Mutating a nanobody against a bacterial plasmid stabilization protein

Target, a bacterial plasmid stabilization protein: MVEIIYKPSFIDKYNGLEKDLQAEVLEKIELFKNPRNHRHLKVHKLHGRLRGRYSFSINYKYRIVFSYISKNQVRLLSIGDHDVYK

Starting nanobody, numbered sequentially: QVQLQESGGGLVQAGGSLRLSCAASGSDFSNYLWTWYRQAPGKQREWVATMLPSGGKNYASSVEGRFTLSRDNAKNTVYLQMNSLKPEDTAVYYCNLFNIIESYWGQGTQVTVSS

Modelled complex:
Amino acid sequence: MVEIIYKPSFIDKYNGLEKDLQAEVLEKIELFKNPRNHRHLKVHKLHGRLRGRYSFSINYKYRIVFSYISKNQVRLLSIGDHDVYK
Amino acid sequence: QVQLQESGGGLVQAGGSLRLSCAASGSDFSNYLWTWYRQAPGKQREWVATMLPSGGKNYASSVEGRFTLSRDNAKNTVYLQMNSLKPEDTAVYYCNLFNIIESYWGQGTQVTVSS
């Protein structure tokens, strides 16, 4: 299982989301803890100004941006619109 | 303020059944994870099962097929139905509510399975 570290800025973004989206975020983070779900969550490396970072899908519009601390430990950095990260 | 009360623990013979309850008050739980953990003496706390906000359910491999989560929204309560109990299921069972911002724990309920 992957350990999750929540950056304070991530918590602030999360707290500002609508309830339905908050529930989706929780569900996808829970799935993400098990690496078997990473393909379904479309985990992938980011490029450009986000080089060295990764993302996974919440839904058709939103993604979570994260970084690895170690193989089994990640830091969640932000929640953003999918189109912003293309 | 969220308050959690676990109940339904007790002594039961191997092969028996118990139903644990985790009742919450003081919060909208629609965006919370409801998780059962257990801890036997001298062992680390072990994840048992999680109820997702959508009503989806995940189980540890050691209990899958024997334990079942359910929810009663009117009572703000999640249940853990434990069937085909084994002595190795003996532990204090804890309920946890988590939504990234807040984490709440109950006091625990003892489950003892005799051989």
């Amino acid at each position: 299982m992957v350990e999750i570290i929540y950056k304070p800025s991530f918590i602030d973004k999360y707290n500002g989301l609508e309830k339905d989206l908050q529930a989706e975020v929780l569900e996808k983070i829970e799935l993400f803890k098990n690496p078997r779900n990473h393909r379904h969550l479309k985990v992938h490396k980011l490029h450009g100004r986000l080089r060295g970072r990764y993302s996974f899908s919440i839904n058709y519009k939103y993604r979570i941006v994260f970084s690895y601390i170690s193989k089994n430990q990640v830091r969640l950095l932000s929640i953003g619109d999918h189109d912003v990260y293309k | 303020q969220v308050q959690l009360q676990e109940s339904g623990g007790g002594l039961v013979q191997a092969g028996g059944s118990l139903r644990l309850s985790c009742a919450a008050s003081g919060s909208d739980f629609s965006n919370y994870l409801w998780t059962w953990y257990r801890q036997a003496p001298g062992k680390q706390r072990e994840w048992v099962a999680t109820m997702l906000p959508s009503g989806g359910k995940n189980y540890a491999s050691s209990v899958e097929g024997r334990f079942t989560l359910s929810r009663d929204n009117a009572k703000n309560t999640v249940y853990l139905q434990m069937n085909s109990l084994k002595p190795e299921d003996t532990a204090v069972y804890y309920c946890n509510l988590f939504n990234i911002i807040e984490s709440y724990w109950g006091q625990g309920t003892q489950v003892t399975v005799s051989s």

All structures and binding outcomes here were predicted by computation, and none was measured.

The first design changed the nanobody's S to D at position 30, S to H at 54 and I to Y at 100. S30 had no steady contact, S54 hydrogen-bonded to target E27, and I100 lay against target Y6, Y14 and L26. The variant was predicted to bind far less avidly than its parent, the starting nanobody. No reliable complex emerged, and the three effects could not be separated.

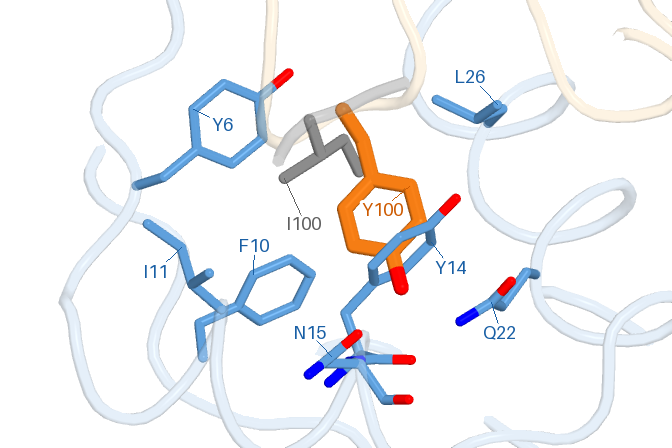
I to Y at 100 overlaid on the parent's pose, with the old side chain gray, the new one orange and target residues, including Y6, Y14 and L26, blue. Throughout, dashed lines are the polar contacts of just the one model drawn; some don't hold up in repeat predictions, and the text doesn't count them.

The next design changed only S to F at position 30, the unengaged CDR1 serine. Relative to the parent, predicted binding improved. F30 rested on target A23, probably covering a small nonpolar patch that serine had left open. This became the parent.

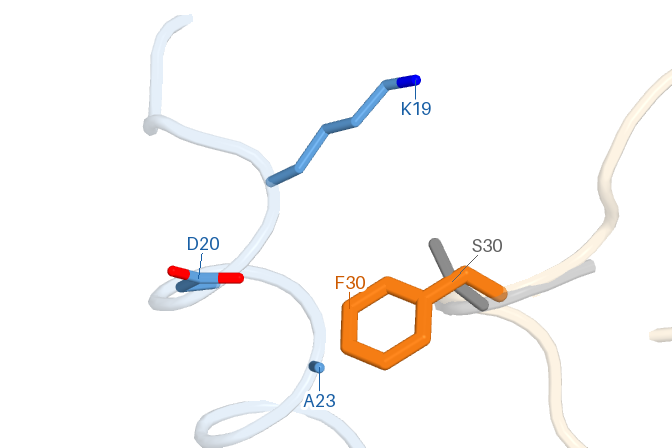
S to F at 30, with target K19, D20 and A23.

P to N at position 53 came with F to L at 98 and I to L at 100. P53 had touched target A23, L26 and E27, F98 target Y6, and I100 target Y6, Y14 and L26. The mutations severely compromised predicted affinity. The model gave no dependable pose, and so no contacts to explain the loss.

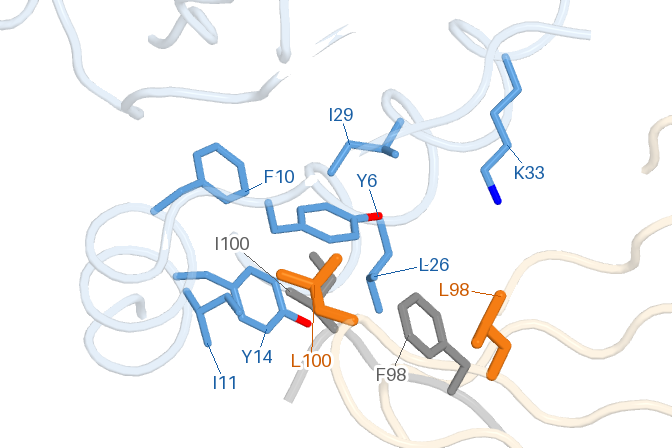
I to L at 100 and F to L at 98, near target Y6, Y14 and L26.

Another design combined L to N at position 33, L to M at 52 and P to L at 53. All three old residues lay along one target helix, L33 on E30, L52 on E27 and E30, and P53 on A23, L26 and E27. The variant was expected to bind much less avidly than the parent. It could not be placed with confidence, perhaps because the fit along that helix was disturbed.

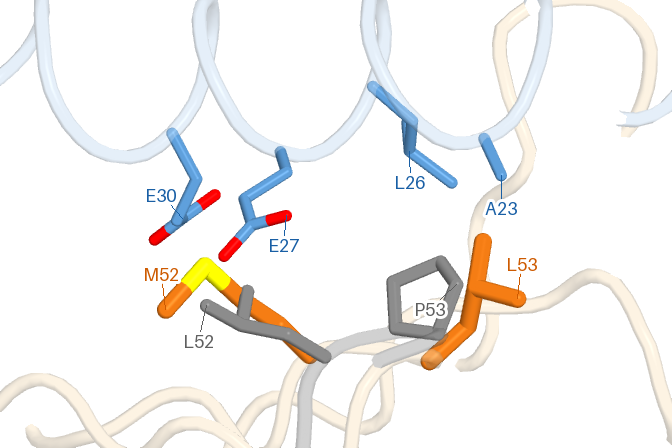
L to M at 52 and P to L at 53, with target A23, L26, E27 and E30.

Next came F to M at position 30, L to V at 52 and P to M at 53. F30 had covered target A23, while L52 and P53 spanned the target helix from A23 to E30. Computed binding deteriorated sharply, with no credible pose. Each design replacing P53 had fared this way, suggesting that its rigid ring mattered, although it was never mutated alone.

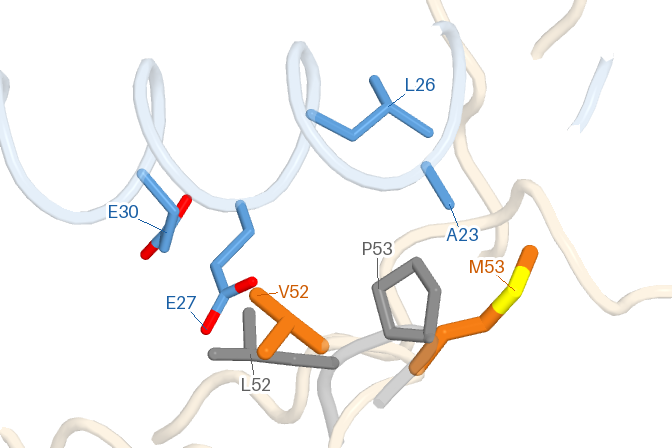
P to M at 53 and L to V at 52, with target A23, L26, E27 and E30.

F to Y at position 30 was joined by N to L at 31 and F to S at 98. F30 had touched target A23, N31 had hydrogen-bonded to target Q22, and F98 had leaned on target Y6. The mutations boosted predicted affinity. Binder L31 packed against target K19, Y30 grazed target K19, D20 and A23, and S98 brushed target L26. N99 exchanged its backbone hydrogen bond to target Y14 for packing on L26, I100 shifted from target L26 to F10 and I11, and P53 left target A23. The new nonpolar packing may have outweighed the lost hydrogen bonds. All three mutations were carried forward.

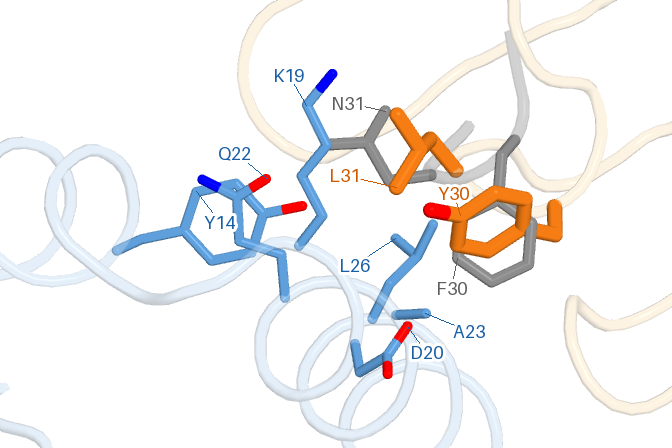
N to L at 31 and F to Y at 30, near target K19, D20, Q22 and A23.

The following design changed N to L at position 58, S to R at 98 and I to L at 100. N58 had no steady partner, S98 only brushed target L26, and I100 sat on target Y6, F10, I11 and Y14. The variant was predicted to bind more avidly than the parent. R98 formed a salt bridge with target E30, though close to the like charge of target K33. L100 reached target Y6, I11, Y14, L26 and I29, and L58 skimmed target E30 and L31. P53 traded target L26 for A23, and I101 picked up target N15. Charge pairing and a better hydrophobic fit were both plausible causes, neither isolated. This became the parent.

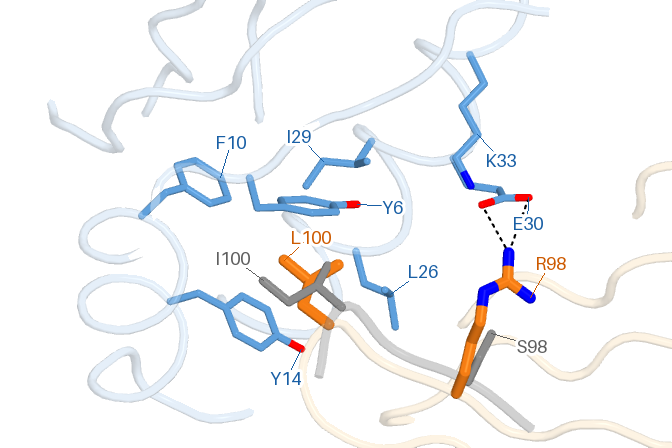
I to L at 100 and S to R at 98, near target Y6, Y14, I29, E30 and K33.

I to Y at position 101 replaced a CDR3 residue lying on target Y14 and N15. Relative to the parent, modelled binding deteriorated. Y101 kept those contacts, added target I11 and hydrogen-bonded to N15, while L100 gained target F10. These contacts did not explain the decline.

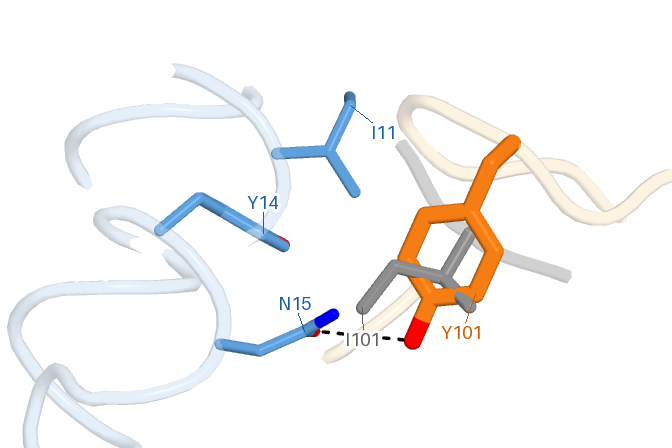
I to Y at 101, with target I11, Y14 and N15.

I to V at position 101 shortened the same side chain beside target Y14 and N15. The mutation left predicted affinity about the same. V101 made only glancing contact with target I11 and N15, suggesting that close packing here contributed little. The parent kept I101.

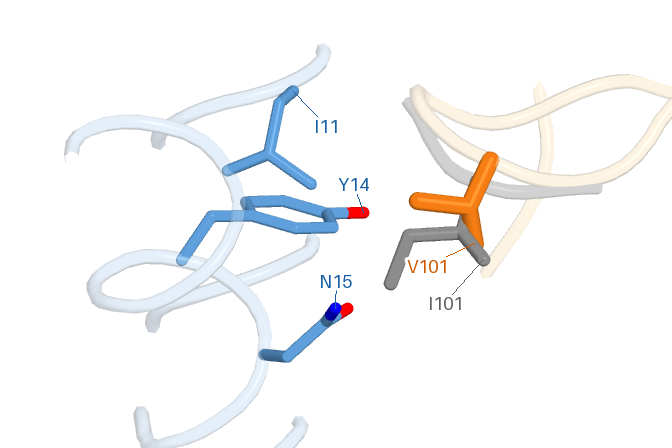
I to V at 101, with target I11, Y14 and N15.

T to K at position 50 came with L to V at 52 and L to W at 100. T50 had grazed target E30, L52 had covered target E27, E30 and L31, and L100 had sat among target Y6, I11, Y14, L26 and I29. The variant was expected to bind far less avidly than the parent. No trustworthy complex resulted. Tryptophan may have been too bulky, though the other mutations could also have contributed.

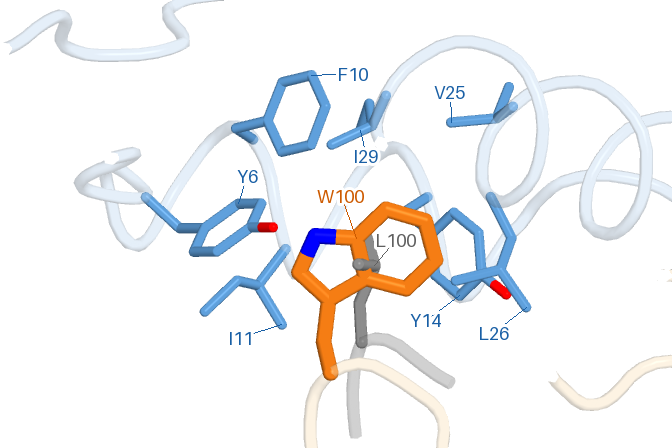
L to W at 100, near target Y6, F10, Y14, L26 and I29.

Y to F at position 30, L to F at 31 and L to N at 100 followed. Y30 had lightly touched target D20 and A23, binder L31 had rested on target K19, and L100 had occupied the target's hydrophobic pocket. Predicted binding fell steeply, and the pose was uncertain. A polar amide among nonpolar side chains was a likely cause, but was not tested alone.

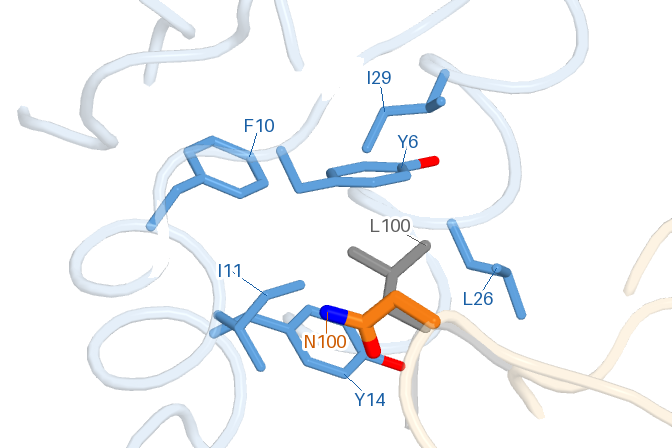
L to N at 100 overlaid on the parent's pose, near target Y6, I11, Y14 and L26.

L to G at position 33 removed a side chain that lay across target L26 and E30. The mutation compromised computed affinity. G33 scarcely reached target L26, and N99 lost its packing there too. The leucine probably both covered the helix and supported the neighboring CDR3.

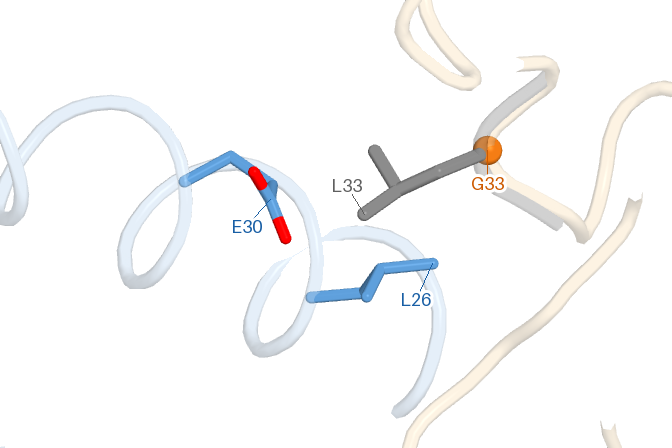
L to G at 33, with target L26 and E30.

L to Y at position 100 was then made alone, replacing the leucine among target Y6, I11, Y14, L26 and I29. The variant was predicted to bind much less avidly than the parent. It had no reliable pose, which suggested that the pocket could not accommodate a large ring with a polar tip.

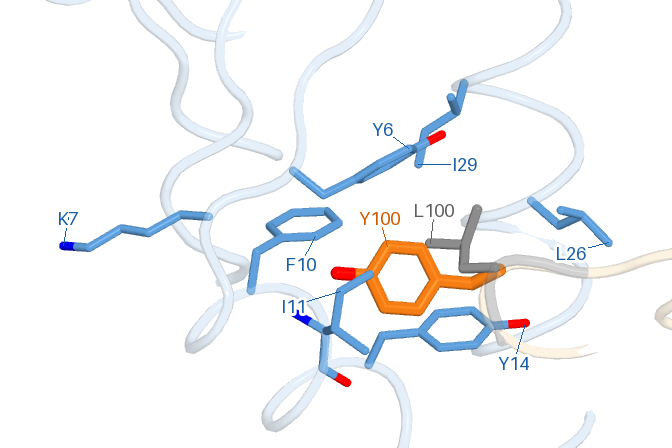
L to Y at 100 overlaid on the parent's pose, near target Y6, Y14, L26 and I29.

Another design combined L to N at position 31, L to I at 100 and I to L at 101. The old residues had touched, respectively, the target's K19, its pocket, and its Y14 and N15. Relative to the parent, predicted binding deteriorated. N31 hydrogen-bonded to target Q22 and packed on A23, and L58 settled against target L31. However, I100 held only target Y6 and Y14, and L101 merely grazed target I11 and N15. Poorer filling of the pocket was one possible reason.

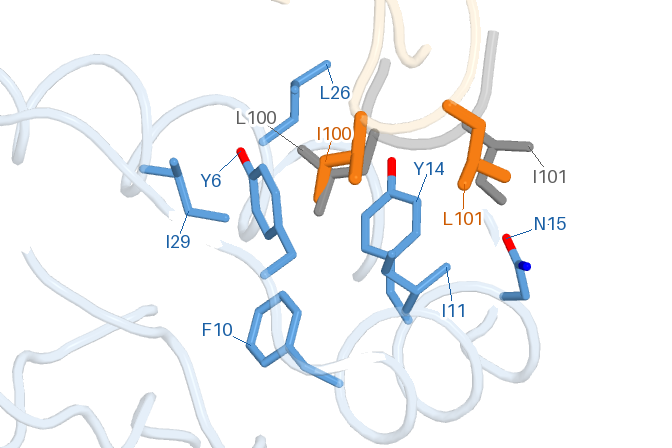
L to I at 100 and I to L at 101, near target Y6, I11, Y14 and N15.

L to V at position 31 came with L to R at 33 and L to I at 52. Binder L31 had touched target K19, L33 target L26 and E30, and L52 target E27, E30 and L31. The mutations greatly compromised modelled affinity. R33 formed a salt bridge with target E30 but sat near the positive K33. V31 only skimmed target K19, A23 and L26, I52 kept just target E27, and S54 lost its backbone hydrogen bond to that glutamate. P53 regained target L26 and R98 no longer lay near target K33, but these gains apparently did not offset the looser fit.

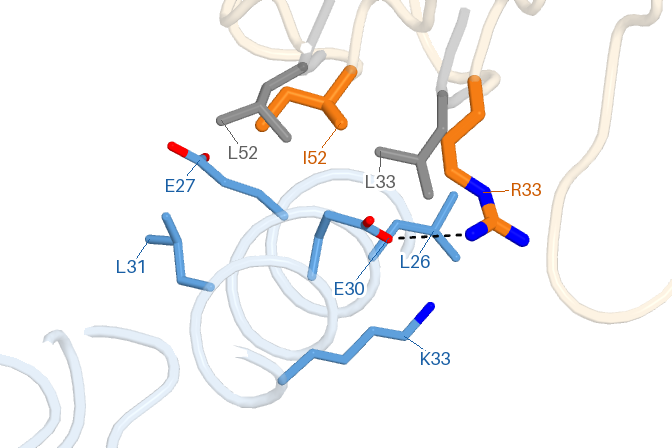
L to R at 33 and L to I at 52, near target E27, E30 and K33.

Y to H at position 32 was combined with L to Y at both 52 and 100. Y32 had brushed target L26, L52 had covered target E27, E30 and L31, and L100 had filled the pocket. The variant was expected to bind far less avidly than the parent. No convincing pose was found, and tyrosine at 100 could have sufficed, given its effect alone.

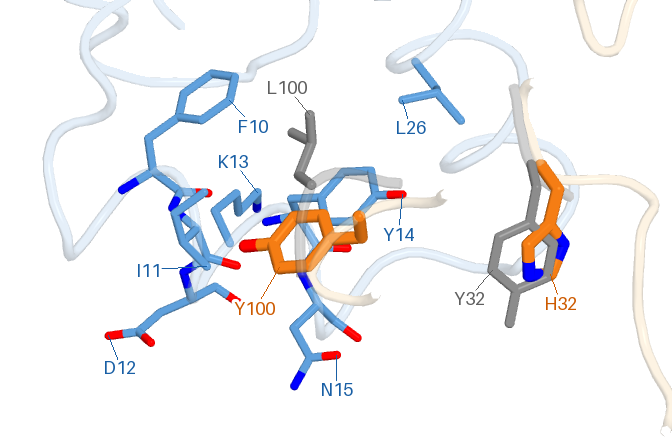
L to Y at 100 and Y to H at 32 overlaid on the parent's pose, near target I11, Y14 and L26.

The best design was the seventh, predicted to bind far better than the starting nanobody. It differed from the start by carrying Y30, L31, L58, R98 and L100.

Final sequence: QVQLQESGGGLVQAGGSLRLSCAASGSDFYLYLWTWYRQAPGKQREWVATMLPSGGKLYASSVEGRFTLSRDNAKNTVYLQMNSLKPEDTAVYYCNLRNLIESYWGQGTQVTVSS

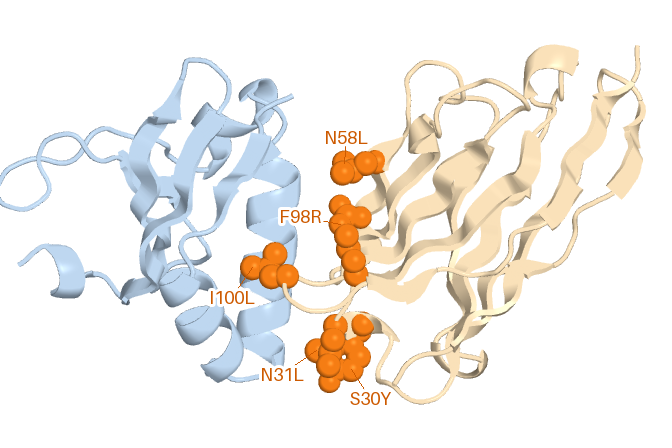
The final complex, with the target pale blue, the binder pale orange and side chains that differ from the start as orange spheres.

The predictions favored a medium-sized aliphatic side chain, preferably leucine, at binder position 100, among target Y6, I11, Y14, L26 and I29. Along the target helix from K19 to K33, they favored nonpolar cover from binder L31, L33, L52 and P53, with N99 against target L26. The target's glutamates were met by hydrogen bonds from S54 to E27 and a salt bridge from R98 to E30. Of these binder positions, only 33 and 100 were tested singly. An aromatic residue was preferred to serine at 30, and 101 accepted isoleucine or valine.

The predictions disfavored tyrosine at 100 or 101 and glycine at 33. Less certainly, because the mutations came in groups, they argued against tryptophan or asparagine at 100 and against replacing L52 or P53. An added hydrogen bond or salt bridge did not guarantee better predicted binding.